Substitutions in a minibinder modelled against fungal MGM101

The target is the mitochondrial genome maintenance protein MGM101: MPSPSPFVESLADNTSDAAVTDWSRSYHGLSSQPFAPEIAEILQAPLDPGDVEMKPDGIVYLPEIKYRRILNKAFGPGGWGLAPRSETNVGPKIVSREYALVCLGRLVAVARGEQEYFDPNGIPTATEGCKSNALMRCCKDIGVASELWDPRFIREFKAKNCVEVFVEHIPTKRKRKLWRRKDQKFEYPYKE

The starting binder is a 64-residue minibinder: GKREIRAEIRRIYRILEKIQRKQDFLEFDFPSPPGPAVQRDLRAYNRQNRALVARVERLERLLQ

Binder residues discussed here are numbered 53 or below, and target residues 55 or above. In the starting model, the binder's first helix meets target strand and loop residues, forming salt bridges with D119, R174 and R176 and laying F25 against E116, Y117 and F118. A proline-rich loop passes Y61, Q115 and M136, and the second helix reaches T125, E128, P171 and Y188. All structures and effects on binding come from computational prediction, not from measurement. Each design is made from, and compared with, the current lead, initially the starting binder.

Design 1, L26E+N49T, is predicted to destabilize the complex greatly. In the current lead, L26 in the first helix only grazes target K55, while N49 in the second rests against P171 and Y188. The variant has no reliable placement on the target. Both new residues are less favorable in a helix, and either could be responsible.

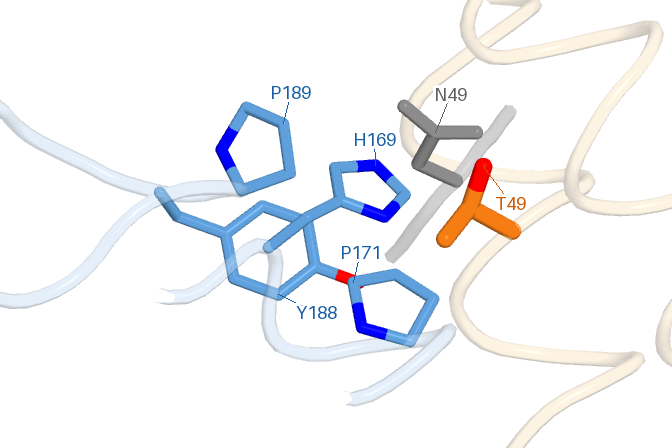
N49T near target H169, P171, Y188 and P189, with the old side chain gray, the new one orange and target residues blue. Dashes in these pictures mark polar contacts in a single prediction; a bond that most other predictions lack is treated as absent in the text.

With F30Y+V53E, design 2 ends up a stronger binder in the prediction. In the loop, Y30 keeps the phenylalanine's contact with target Q115, reaches T125 and hydrogen bonds to its backbone, and makes a main-chain hydrogen bond with K55. In the second helix, E53 keeps the valine's contact with P171 and adds packing and a hydrogen bond with Y188. Elsewhere, binder D24 gains a hydrogen bond to Y190 and S32 loses one to N133. Both substitutions plausibly help by adding a polar tip while preserving packing. This design becomes the current lead.

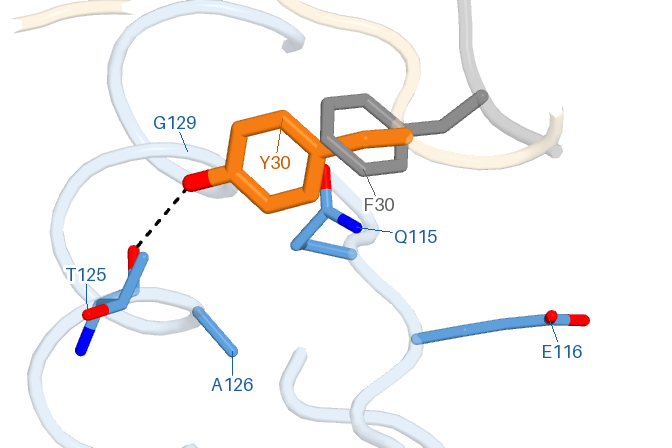
F30Y with target Q115, E116, T125, A126 and G129.

In design 3, E53Q makes the binder stick far less tightly in the model, and no dependable pose emerges. Glutamine nearly matches glutamate in shape, so charge or the hydrogen bond accepted from target Y188 may matter. However, the uncharged valine of the starting binder supports a complex, so the contacts do not fully explain so large a loss.

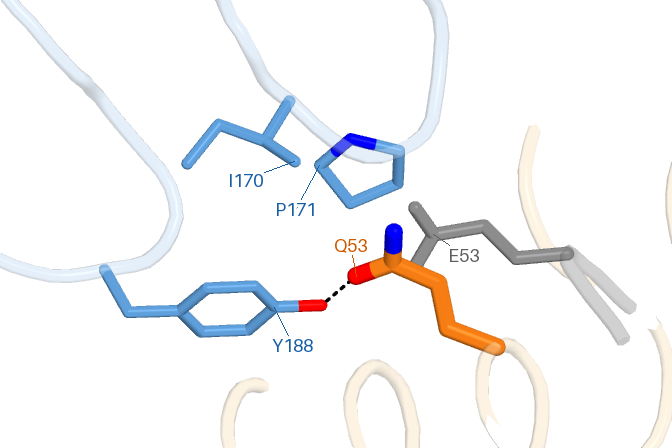
E53Q with target I170, P171 and Y188.

Introducing L16M+E27N in design 4 is expected to lower binding sharply. Both positions lie in the first helix, where L16 leans on target P171 and E27 just brushes K55 and P56. The variant cannot be positioned with confidence. Methionine is more flexible than leucine and asparagine is a poor helix former, but their effects cannot be separated.

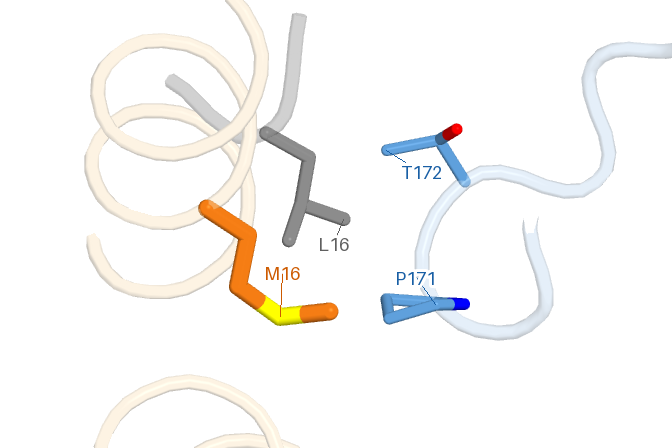
L16M with target P171 and T172.

Design 5, bearing Q20G+N46Q, is predicted to bind far worse than the current lead. Q20 in the first helix lies against target H169, and N46 in the second against Y188. Glycine removes a side chain and tends to loosen a helix, while glutamine pushes the amide at position 46 farther out. Either might account for the lack of a well-defined complex.

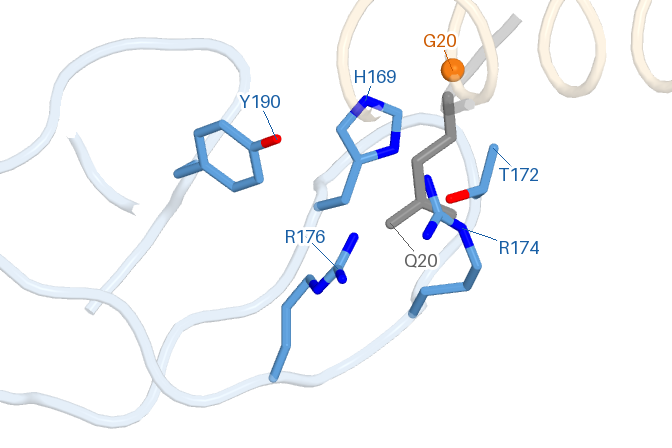
Q20G with target H169, T172, R174, R176 and Y190.

In design 6, Y13F+K22Y greatly weakens predicted affinity and leaves the binding mode uncertain. Within the first helix, Y13 only skims target P171 and K173, whereas K22 lies along F118 and pairs with D119. Tyrosine cannot form that salt bridge, which makes K22Y the likelier cause, although the lost hydroxyl at position 13 may contribute.

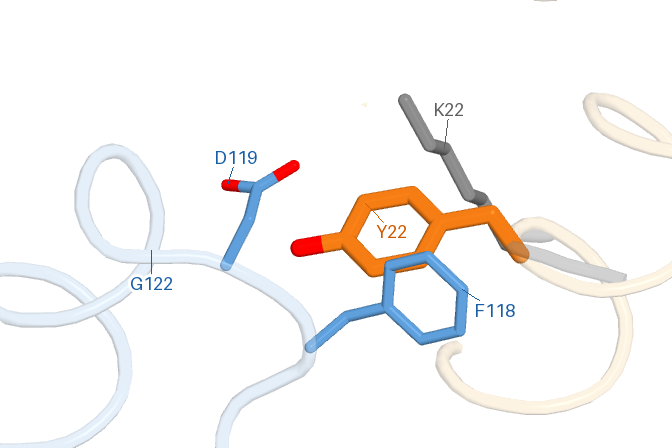
K22Y with target F118, D119 and G122.

Design 7, E53F, strongly destabilizes the modelled complex, with no trustworthy pose. Phenylalanine might seem a natural partner for the rings of target P171 and Y188, but it cannot replace the glutamate's hydrogen bond. Since the small valine is accommodated here, the ring's bulk may be an additional problem.

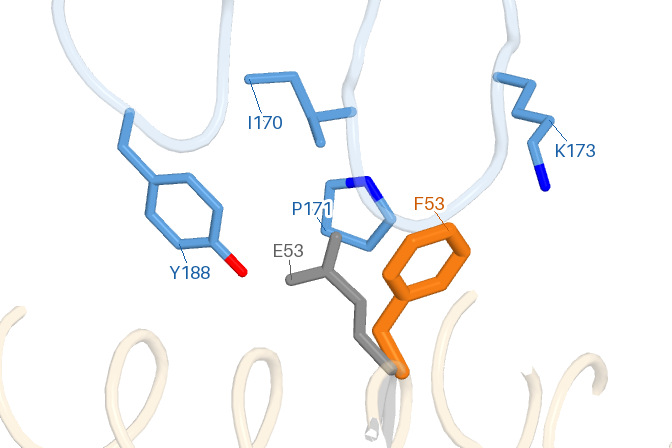
E53F with target I170, P171, K173 and Y188.

With F28M+N46H, design 8 is predicted to be a much weaker binder. F28, late in the first helix, nestles among target P56, D57, R176 and L178 and makes a main-chain hydrogen bond with K55. Methionine gives up that flat aromatic surface, while histidine puts a ring where N46 meets Y188. No convincing pose remains to show which change matters more.

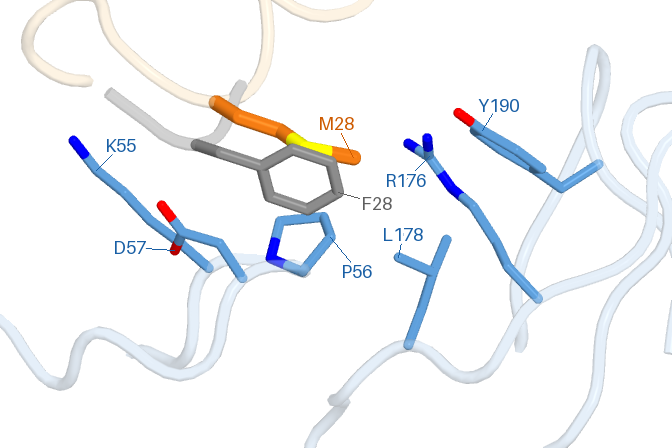
F28M with target K55, P56, D57, R176, L178 and Y190.

In design 9, P31S+E53V makes the binder stick less tightly in the prediction. In the loop, the proline's packing against target Q115 gives way to a main-chain hydrogen bond, and binder S32 also bonds to Q115, while P33 loses P63. V53 still touches P171 but no longer engages Y188. The new loop bonds apparently fail to offset the lost Y188 interaction, a more flexible loop, or both.

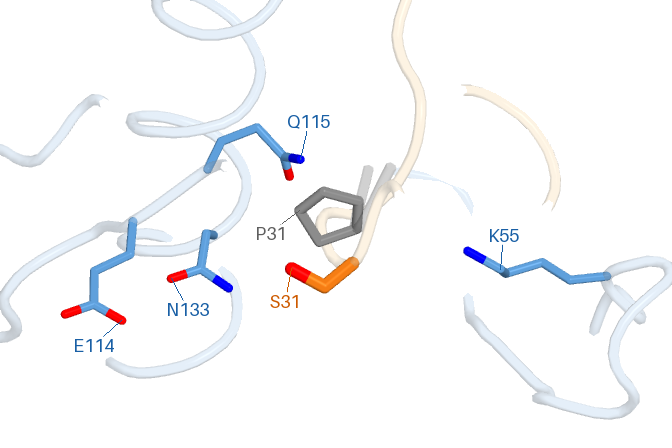
P31S with target K55, E114, Q115 and N133.

Introducing Q23N+F28W in design 10 is expected to leave binding roughly intact, and the current lead is kept. Position 23, in the first helix, remains at the fringe of target P189. W28 retains P56, L178 and the main-chain bond to K55, trading D57 and R176 for Y190, while several loop contacts shift. The site appears to accept a larger aromatic ring with no evident benefit.

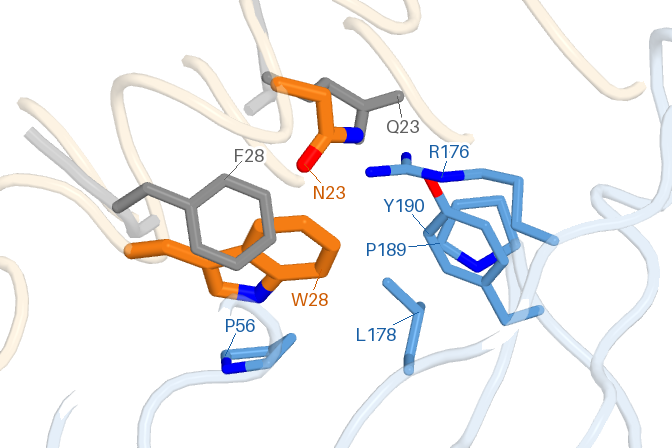
F28W+Q23N with target P56, R176, L178, P189 and Y190.

Design 11, bearing N49L, binds worse than the current lead in the model. Leucine sits against target P171 and Y188 just as asparagine does. Binder Q23 gains a hydrogen bond to H169 and E27 a main-chain one to K55, but D24 loses its bond to Y190 and P31 leaves Q115. These mixed changes give no clear cause, though added hydrophobicity alone evidently does not help here.

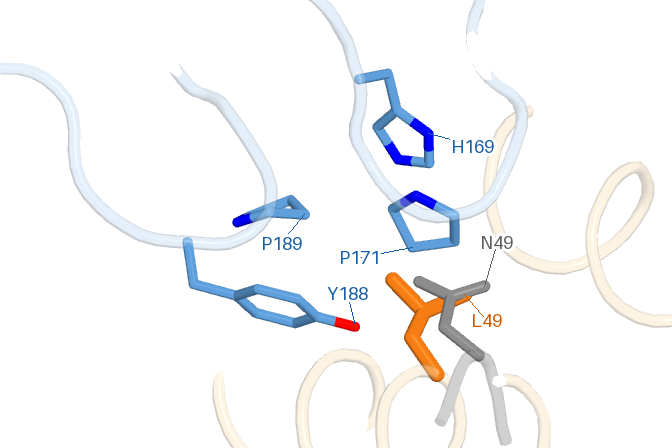
N49L with target H169, P171, Y188 and P189.

In design 12, P34K greatly improves predicted affinity. This loop proline is only marginally in contact with target Y61, and the lysine has no persistent partner at all. The changes occur in the first helix: Q20 hydrogen bonds to Y190, Q23 meets P189 and D24 settles against Y190, while F25 loses E116 and Y117 and F28 loses D57. The benefit is probably indirect, perhaps because removing a proline frees the loop and lets the binder reseat. This design becomes the current lead.

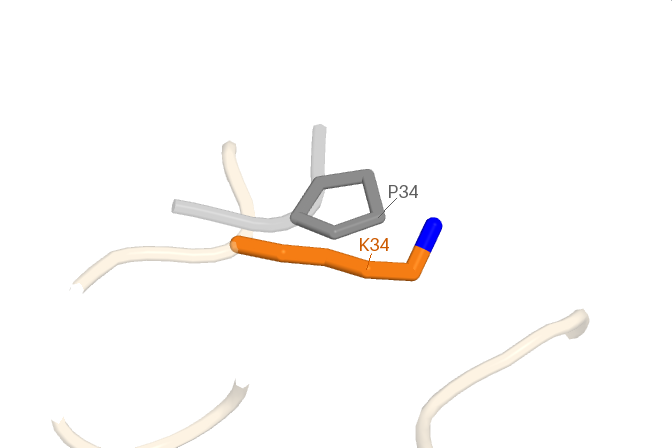
P34K, with no target residue near enough to be drawn.

Design 13, Q20L+S32D, is predicted to stabilize the complex. L20 keeps the contact with target H169 but gives up the glutamine's hydrogen bond to Y190, and binder D24 also leaves Y190. In the loop, S32 lies by E128 and S132, whereas D32 moves to Y61, P63 and E64 and hydrogen bonds to the E64 backbone. Binder F25 regains E116 and Y117. The new loop anchor, a more hydrophobic partner for H169, or both may supply the gain. This design becomes the current lead.

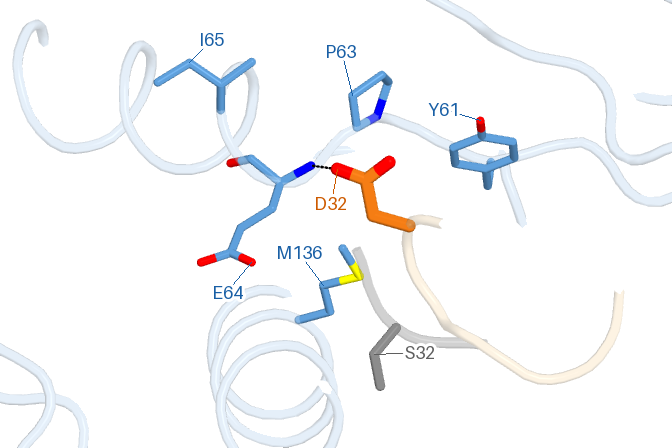
S32D with target Y61, P63, E64, I65 and M136.

With L16F+R50N, design 14 is predicted to bind much like the current lead and is not carried forward. F16 covers target P171 as leucine does. In the second helix, N50 preserves the arginine's contact with Y188 and adds a hydrogen bond to it. Both positions appear tolerant, unless opposing effects cancel.

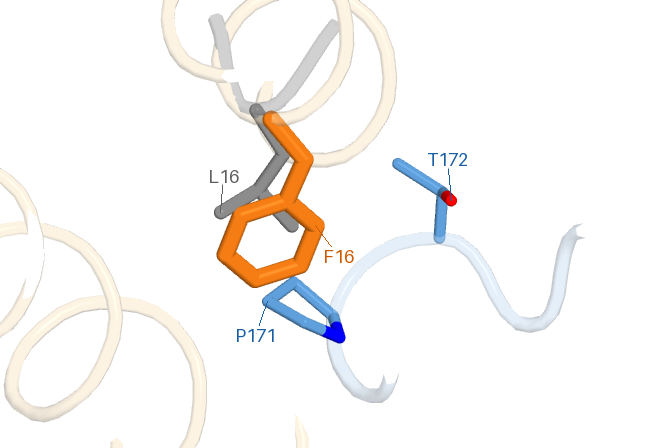
L16F with target P171 and T172.

In design 15, E17Q+R50I leaves the binder sticking about as tightly as before in the model, so the current lead stays. Q17, in the first helix, still touches target T172 but loses the packing and salt bridge with R174. I50 maintains contact with Y188. That ion pair therefore seems dispensable in this setting, as does the charge at position 50.

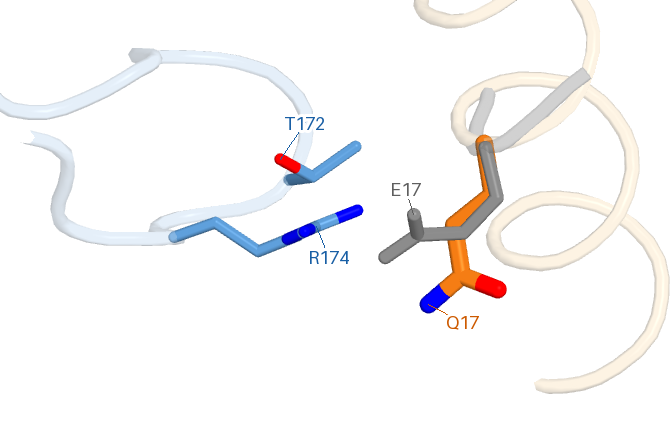
E17Q with target T172 and R174.

Introducing L20T+D24E in design 16 is expected to lower binding. T20 still meets target H169 and E24 still pairs with R176, though binder E27 slips off P56. The contacts explain little. Threonine offers less nonpolar surface and suits a helix less well than leucine, and the longer acid may alter the salt bridge geometry.

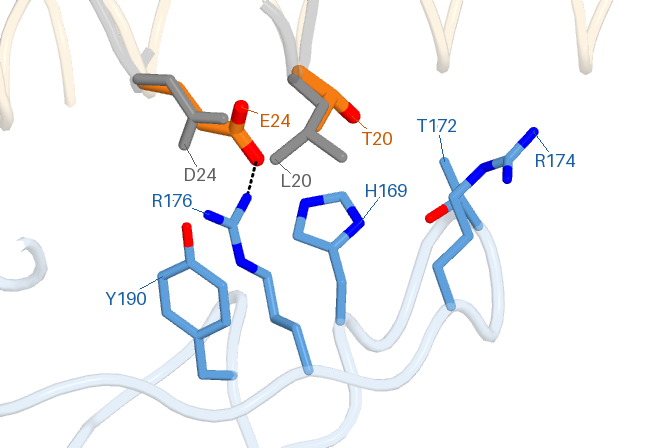
L20T+D24E with target H169, T172, R174, R176 and Y190.

Design 17, bearing N49Q, is predicted to bind far worse than the current lead and has no credible docked arrangement. The amide is preserved but extended by one methylene. Together with the losses for leucine alone and threonine in a pair, this suggests that the space by target P171 and Y188 suits both the length and the polarity of asparagine.

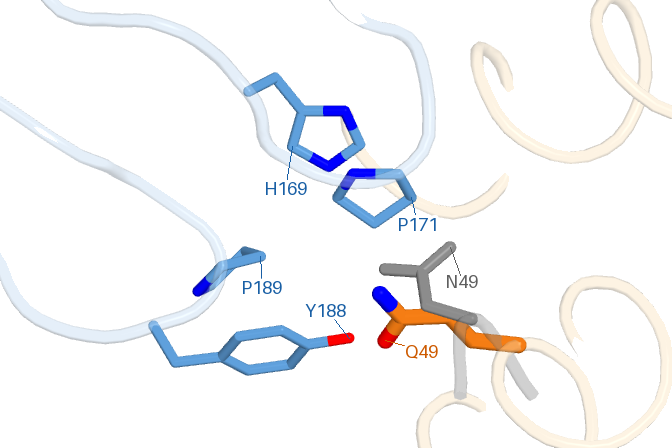
N49Q with target H169, P171, Y188 and P189.

In design 18, F25L+D29Y leaves predicted affinity essentially as it is, and the current lead is retained. L25 covers target E116, Y117 and F118 as phenylalanine does. At the end of the first helix, Y29 removes the like-charge approach of D29 to E116 and bonds to Q115 through the main chain, while binder F28 loses its bond to K55. Any relief of repulsion may be offset by that loss or by the smaller residue at position 25.

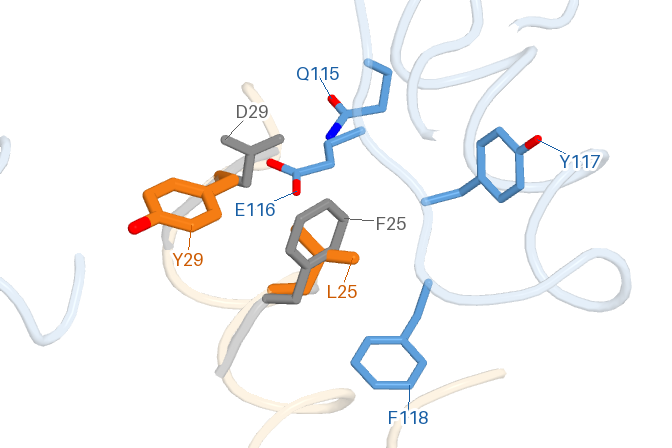
F25L+D29Y with target Q115, E116, Y117 and F118.

The best design overall is design 13, which carries Q20L+F30Y+S32D+P34K+V53E. Its interface is modelled with confidence, and it is predicted to bind far better than the starting binder.

Its sequence is: GKREIRAEIRRIYRILEKILRKQDFLEFDYPDPKGPAVQRDLRAYNRQNRALEARVERLERLLQ

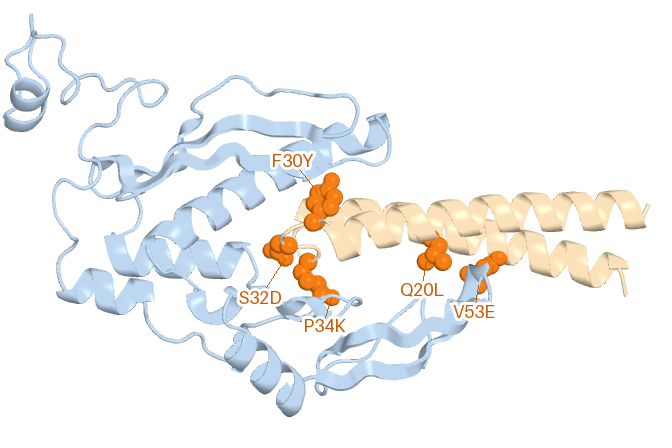
The whole final complex, with the target pale blue, the binder pale orange and side chains that differ from the start as orange spheres.

The predictions favor a binder that surrounds target P171 and Y188 with closely fitted side chains. Asparagine is preferred at binder position 49 and glutamate at 53, where it both packs and hydrogen bonds. Leucine or glutamine at 49 and glutamine or phenylalanine at 53 are each unfavorable on their own. N46 is best kept, although its replacements are examined only in pairs. Position 50 accepts charged, polar or nonpolar residues.

In the first helix, the models favor leucine or phenylalanine at 16 against P171 and at 25 against E116 to F118, and an aromatic ring at 28 beside P56. The best design also has leucine at 20 against H169, lysine at 22 for D119 and aspartate at 24 for R176. Pairs containing methionine at 16 or 28, glycine or threonine at 20, tyrosine at 22 or glutamate at 24 fare worse, with individual blame unresolved. The salt bridge from position 17 to R174 appears optional.

In the loop, the predictions favor tyrosine at 30 and aspartate at 32, both hydrogen bonding to the target backbone and both introduced alongside another substitution, with proline retained at 31. The clearest single gain comes from lysine in place of proline at 34, which suggests that this target is sensitive to how the loop positions the binder as well as to the side chains that touch it.